# Shaping a nanobody interface against a DUF2604 protein

The target was a DUF2604 domain-containing protein from the archaeal class Nitrososphaeria, and the sequence used may represent only one domain of it.

Target sequence: MSSQSSNQDTRGNTPRFQVIFVIQGREFPVTVNANQAIRGAVQQALHDSGNQGSADGWQLRTEDGHLLDLQQSFESQGITSTVKLFLSKGAGRGG

Starting nanobody (VHH): EVQLLESGGGLVQPGGSLRLSCAASGRTSIISSMAWFRQAPGKERELVSEIYNAGFTYYADSVKGRFTISRDNSKNTLYLQMNSLKPEDTAVYYCNAVNDTLAGIIDYWGQGTLVTVSS

Here is the predicted structure of the unmutated complex.
Amino acid sequence: MSSQSSNQDTRGNTPRFQVIFVIQGREFPVTVNANQAIRGAVQQALHDSGNQGSADGWQLRTEDGHLLDLQQSFESQGITSTVKLFLSKGAGRGG
Amino acid sequence: EVQLLESGGGLVQPGGSLRLSCAASGRTSIISSMAWFRQAPGKERELVSEIYNAGFTYYADSVKGRFTISRDNSKNTLYLQMNSLKPEDTAVYYCNAVNDTLAGIIDYWGQGTLVTVSS
């Protein structure tokens, strides 16, 4: 079994999945591991979108508006499978 | 198509070092990230370390401070520098490359290189 081994993600390994980051109306897919901190994936997505790679001053939310803590892992915040997440500038504090 | 070829595995004493290499060929411009996984006998394959195209990295807790992932884009080669090796690091190490698309993830895998840490 080669390419689609998603059956392994619940059987003793940390799930690996894709987050689709929405940034300024555009979509940027990033593969993540459930136990990694969110910040690194956000920084990769920001870089891909042509923004600076720093997550400072950005907020990440679920589709229903729940704010995520970038220093915590995906799994600690209930995110363990492919999902769309929304990045936006916060109240201008990054400057 | 992306092809991955690992090298650098071998037998080493505890406390020793090895450097793994993974040469990527084919359509390497589609690669979004690269990673090292390992699988010890009787265990599930586990992520060791990952590097994104922009250079952001991830390390499993069990290897932090001892292993360093790096990538030479001019040679399309991924490296894993493994220092202070322990018997529990014994495993087959696999190179992985990912193409992230809006239609889904496409994974590419190497054949693996064996690392044995033993006196």

Residues were numbered sequentially along each chain, not by an antibody scheme. The site on the target spanned strands carrying Arg16, Gln18 and Pro29 to Asn33, a loop bearing Asn35 and Gln36, and a helix presenting Gln44 and His47. The starting nanobody laid its CDR3 against the strands, while its CDR2 reached across to the loop and helix.

Nothing was measured in a laboratory: every structure was predicted, and every effect was judged from the computed interface. Each mutant was made from, and compared with, the parent sequence, meaning the best design up to that point.

## 1. G55Y

The CDR2 substitution G55Y was predicted to be deleterious. The binder's Gly55 had no stable contact, whereas tyrosine lay against Gly40 and Gln43 of the target helix. The nanobody shifted, however, and its Ala54 lost target His47 while its Phe56 lost Gln43 and Gln44. The added ring probably displaced more useful packing than it supplied.

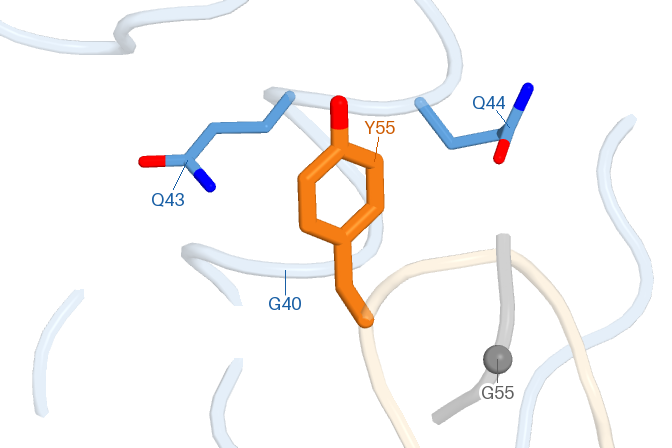
G55Y near target Gly40, Gln43 and Gln44, with the old binder laid onto the new pose, the old side chain gray, the new one orange and target residues blue. Only one of the repeated predictions is pictured each time, with dashes for its possible hydrogen bonds; a bond that most other predictions lack is treated as absent in the text.

## 2. D100Q and A103D

A mutant carrying D100Q and A103D in CDR3 was predicted to bind far more weakly. The binder's Asp100 had hydrogen-bonded to target Gln18 and Thr31 and nestled against Pro29 to Thr31, while its Ala103 had no steady partner. The mutant could not be placed reliably. Glutamine may have been too long for this snug position, but the new charge at 103 could also have been responsible.

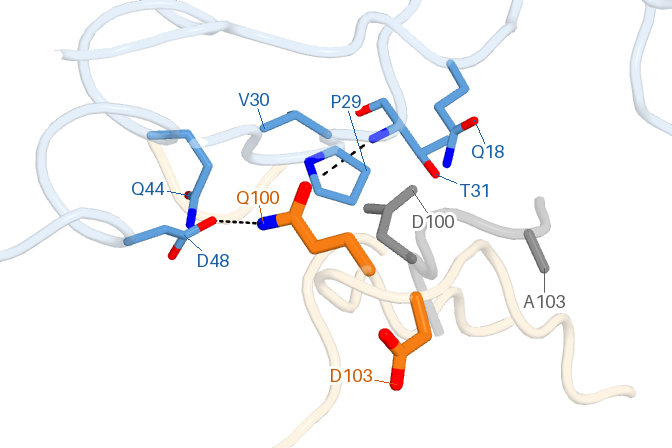
D100Q and A103D with target Gln18, Pro29, Val30, Thr31, Gln44 and Asp48.

## 3. E50S and T101Y

Together, E50S in CDR2 and T101Y in CDR3 were predicted to be neutral, and the parent sequence was kept. Serine gave up Glu50's salt bridge to target Arg16 and its hydrogen bond to Asn33. Binder position 101 still bonded to target Gln18 through its backbone, which requires no particular side chain. A new backbone bond from the binder's Gly104 to Gln18 may have offset the losses.

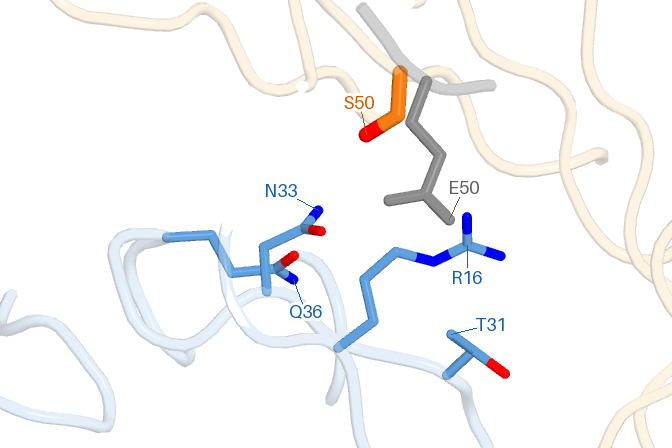
E50S with target Arg16, Thr31, Asn33 and Gln36.

## 4. Y52W and D100N

With Y52W in CDR2 and D100N in CDR3, the nanobody was predicted to bind more tightly, and this mutant became the parent sequence. Tryptophan kept Tyr52's hydrogen bond to the backbone of target Thr31 and its packing against Gln44. It left Val30 and exchanged a hydrogen bond to Gln36 for packing. The binder's Asn100 still bonded to target Gln18, but traded its Thr31 bonds for one to the Pro29 backbone.

As the pose shifted, the binder's Ala54 gained packing against target Gln44, while its Asn96 lost Arg16 and its Ile105 lost Gln18. The broad indole plausibly filled the space between strand and helix better, although neither substitution was tested separately here.

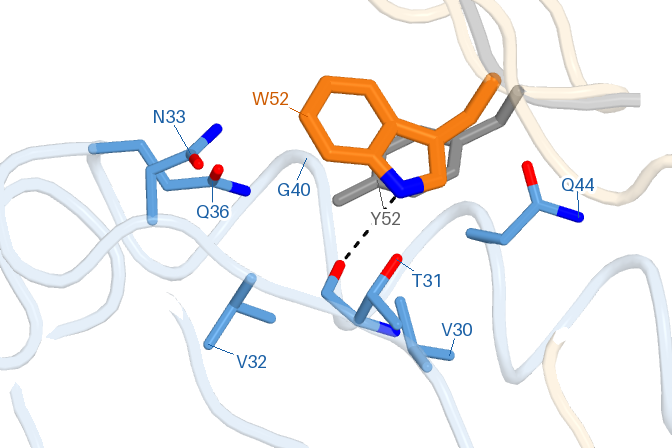
Y52W among target Val30 to Asn33, Gln36, Gly40 and Gln44.

## 5. Y58W and I105V

Combining Y58W in CDR2 with I105V in CDR3 weakened predicted binding. The binder's Tyr58 had rested on target Asn35 and Gln36, with a hydrogen bond to Asn35. Tryptophan extended the packing to Asn33 but lost that bond. Binder position 105 switched from target Thr31 to Gln18. New contacts from the binder's Phe37, Glu50 and Asn96 to target Arg16 apparently did not compensate.

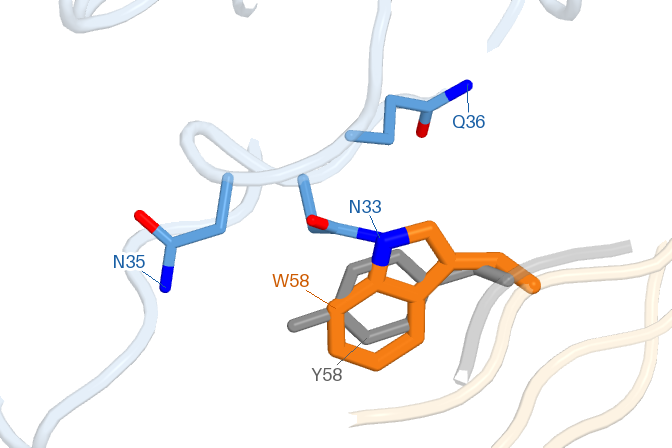
Y58W beside target Asn33, Asn35 and Gln36.

## 6. A54Y and I106D

The pairing of A54Y in CDR2 and I106D in CDR3 was predicted to be strongly deleterious. The binder's Ala54 had sat against target Gln44 and His47, with a backbone hydrogen bond to Gln44, while its Ile106 only grazed target Gln4. No dependable complex emerged. Tyrosine may have crowded the helix, though the aspartate could not be excluded as a cause.

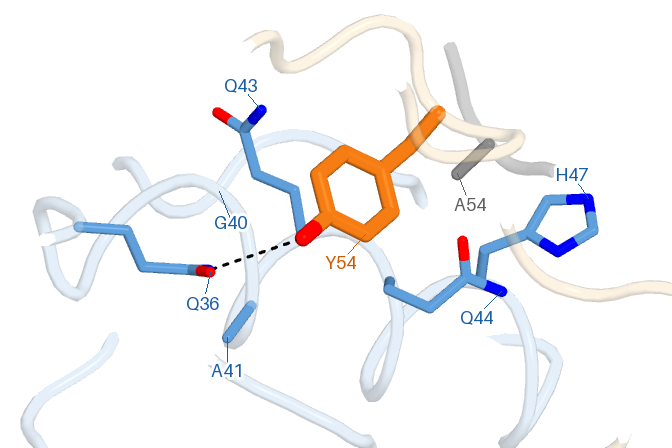
A54Y with target Gln36, Gly40, Ala41, Gln43, Gln44 and His47.

## 7. I105L and I106N

The adjacent CDR3 substitutions I105L and I106N gave a mutant predicted to bind much more weakly. Binder position 105 moved from target Thr31 to Phe17, and position 106 lost its faint contact with Gln4. The nanobody repositioned, gaining contacts with target Arg16 but losing hydrogen bonds to Asn33 and Asn35 and some packing against Gln44. All of those losses fell in CDR2, suggesting that a change in one loop had unsettled another.

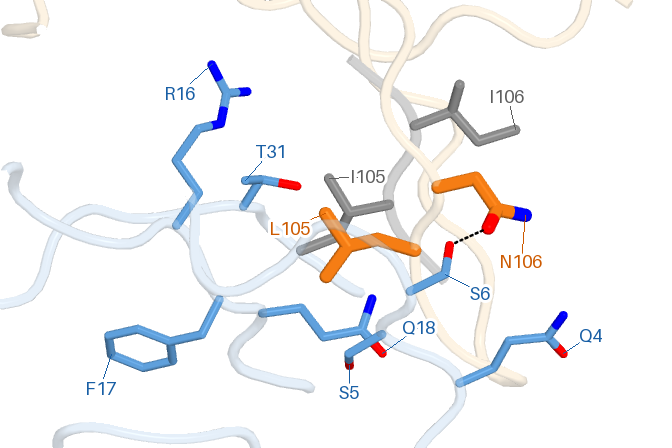
I105L and I106N near target Gln4 to Ser6, Arg16 to Gln18, and Thr31.

## 8. W52F and A103T

Predicted binding fell sharply with W52F in CDR2 and A103T in CDR3. Phenylalanine touched target Val30 and Gln44 but, lacking a side-chain donor, could not replace Trp52's hydrogen bond to the Thr31 backbone. Binder position 103 remained without a steady contact. The pose shifted, and the binder's Glu50 lost its bond to target Asn33. Since tyrosine and tryptophan had both bonded to Thr31, the missing donor was a plausible cause.

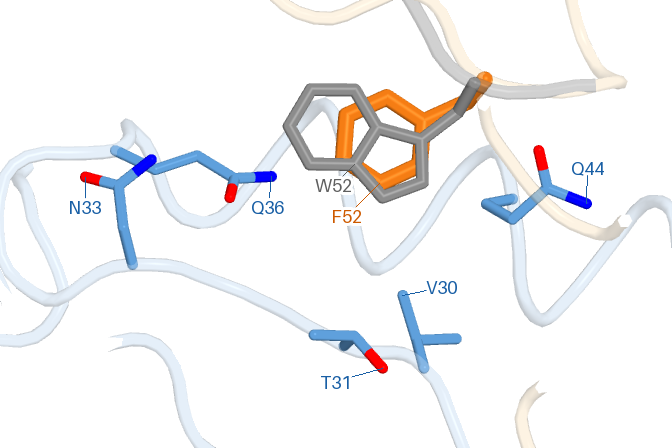
W52F with target Val30, Thr31, Asn33, Gln36 and Gln44.

## 9. A35P and G104Y

A35P in CDR1 and G104Y in CDR3 were jointly predicted to be highly deleterious. The binder's Ala35 and Gly104 had only brushed target Arg11 and Gln18, respectively, so lost contacts hardly explained why the mutant had no reliable placement. Proline restricts the backbone and replacing glycine removes flexibility, so either might have distorted the nanobody.

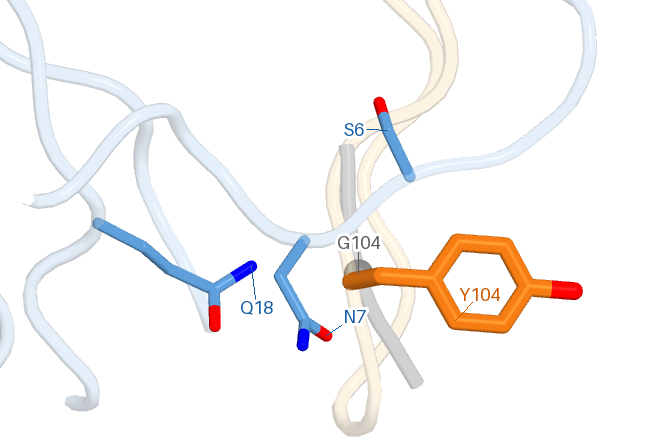
G104Y near target Ser6, Asn7 and Gln18.

## 10. Y58W

On its own, Y58W was predicted to be deleterious. Tryptophan again lost the tyrosine's hydrogen bond to target Asn35 and spread over Asn33, Asn35 and Gln36. This time it bonded to Asn33, which the binder's Glu50 ceased to do. The target Arg16 contacts seen in mutant 5 reappeared, but seemingly did not repay the disturbed hydrogen bonding.

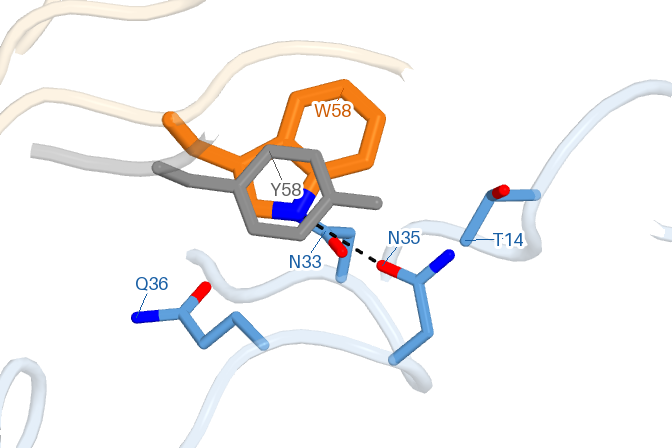
Y58W with target Thr14, Asn33, Asn35 and Gln36.

## 11. E50D and A54L

The CDR2 mutant with E50D and A54L was predicted to bind far more weakly. In the parent sequence, Glu50 reached target Arg11 and Asn33, and Ala54 fitted against target Gln44 and His47. The mutant yielded no trustworthy pose. Aspartate may have been too short to reach its partners, or leucine too bulky beside the helix.

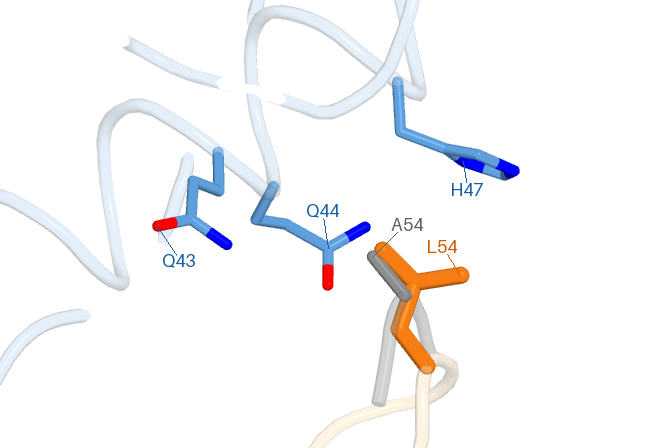
A54L beside target Gln43, Gln44 and His47.

## 12. G55P and F56M

G55P with F56M, both in CDR2, was predicted to be deleterious. Proline lost the glycine's marginal contact with target Gln44. The binder's Phe56 had covered target Gly40, Ala41 and Gln44, whereas methionine reached only Gly40. A flat ring probably suited these small helix residues better, and proline may also have strained the turn.

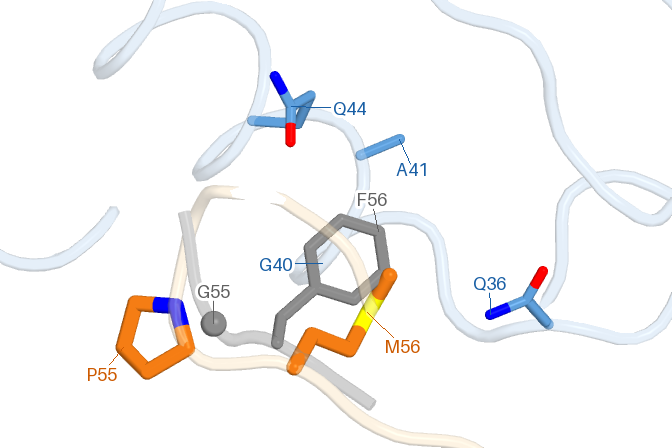
G55P and F56M with target Gln36, Gly40, Ala41 and Gln44.

## 13. Y58W and D107F

When Y58W was joined by D107F in CDR3, the pair was predicted to be beneficial, and both entered the parent sequence. The binder's Trp58 packed against target Asn33, Asn35 and Gln36 without the Asn35 bond. Phenylalanine replaced Asp107's salt bridge to target Arg16 with packing against Arg16 and Asp9, and the binder's Phe37, Glu50 and Asn96 again engaged Arg16.

Because this mutant differed from mutant 10 only by D107F, that substitution earned the credit. An aromatic ring can lie against an arginine side chain, and with Glu50 supplying a countercharge, such packing may have been worth more than a second carboxylate.

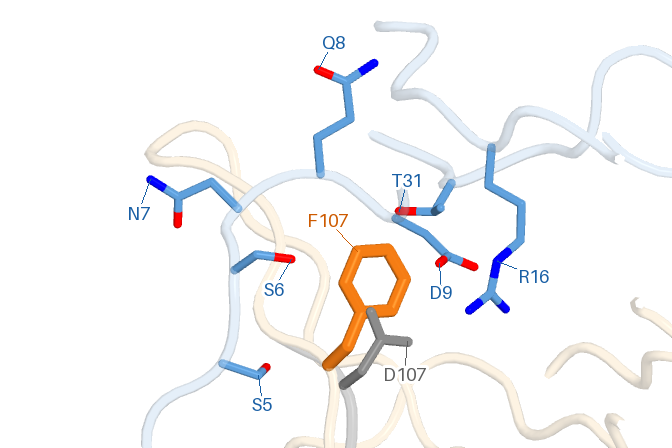
D107F with target Ser5 to Asp9, Arg16 and Thr31.

## 14. W58I and F107Y

Introducing W58I and F107Y produced a mutant predicted to bind much more weakly. The binder's Trp58 had covered target Asn33, Asn35 and Gln36, and its Phe107 had met Asp9 and Arg16. The new complex was too uncertain for its contacts to be read. Isoleucine may have offered too little surface, or the tyrosine hydroxyl may have fitted poorly.

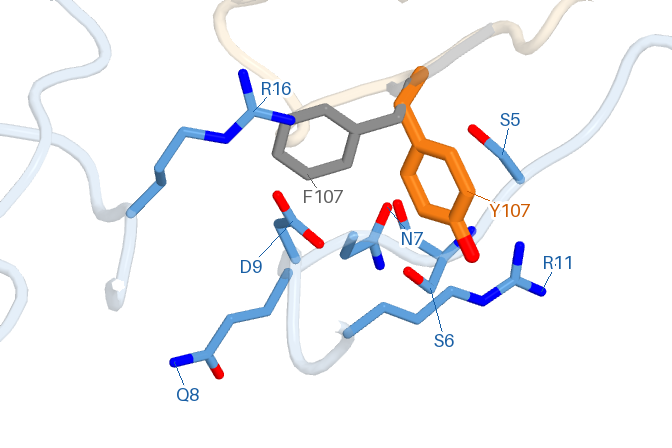
F107Y, laid onto the earlier design's pose, near target Ser5 to Asp9, Arg11 and Arg16.

## 15. A54T and I105T

The two threonine substitutions A54T and I105T were predicted to be severely deleterious. The binder's Ala54 had adjoined target Gln44 and His47, while its Ile105 lay against target Asn7, Gln18 and Thr31. No convincing bound arrangement was found. Branching at 54 could have crowded the helix, and a smaller, polar residue at 105 could have weakened packing.

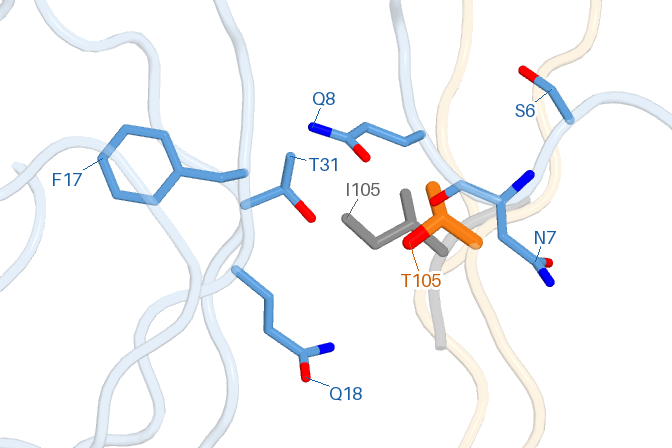
I105T, laid onto the earlier design's pose, near target Ser6 to Gln8, Phe17, Gln18 and Thr31.

## 16. N100D

With N100D, which restored the starting residue, the nanobody was predicted to bind more tightly, and the substitution was kept. Both residues hydrogen-bonded to target Gln18 and Thr31 and packed along Pro29 to Thr31, but aspartate moved the backbone bond from Pro29 to Thr31. A carboxylate, with two accepting oxygens, may have matched the donors there better. This hinted that Y52W had driven the gain in mutant 4, although the surrounding sequence had since changed.

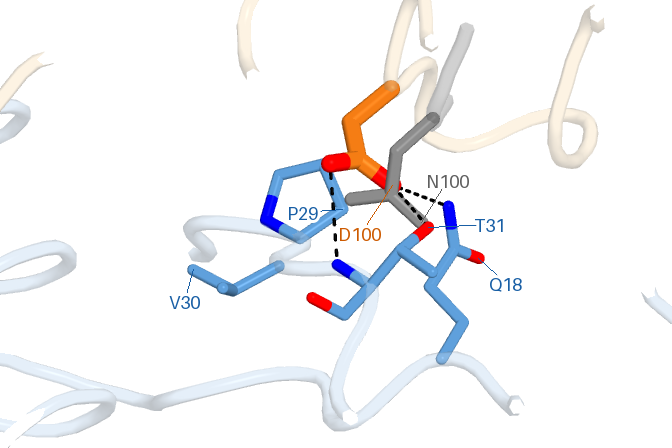
N100D with target Gln18, Pro29, Val30 and Thr31.

## The resulting design and the target's preferences

Mutant 16 was the best design overall. It differed from the start by Y52W, Y58W and D107F, and was predicted to bind far more tightly, with a confidently modelled interface.

Final sequence: EVQLLESGGGLVQPGGSLRLSCAASGRTSIISSMAWFRQAPGKERELVSEIWNAGFTWYADSVKGRFTISRDNSKNTLYLQMNSLKPEDTAVYYCNAVNDTLAGIIFYWGQGTLVTVSS

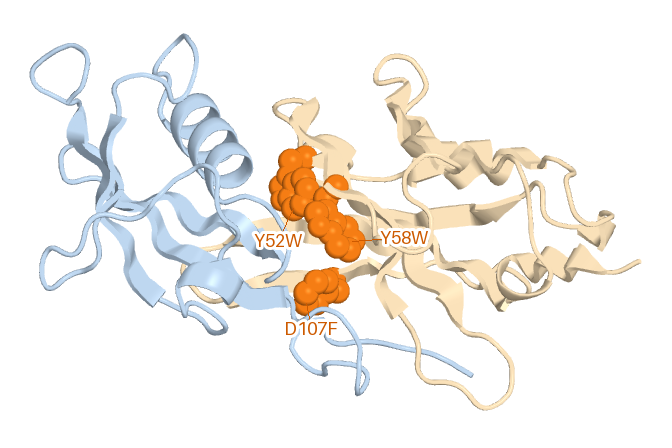
The whole final complex, with the target pale blue, the binder pale orange and side chains that differ from the start as orange spheres.

The predictions most directly favored two binder residues: aspartate over asparagine at 100, bonding to target Gln18 and Thr31, and phenylalanine over aspartate at 107, lying against target Arg16. The binder's Phe37, Glu50 and Asn96 also surrounded that arginine, although Glu50 was dispensable in one double mutant. Trp58 was retained, but had been predicted to be deleterious alone and was never shown to surpass tyrosine.

Less directly, paired substitutions favored an aromatic hydrogen-bond donor at binder position 52, probably tryptophan, to reach the backbone of target Thr31. They also favored keeping the binder's small Ala54 and Gly55 and flat Phe56 against the helix, and its Ile105 against the strands. The predictions argued against mutants that enlarged 54 or 55, removed the donor at 52, lengthened 100, replaced the isoleucines at 105 and 106, or introduced proline, though most of these changes were tested only alongside another.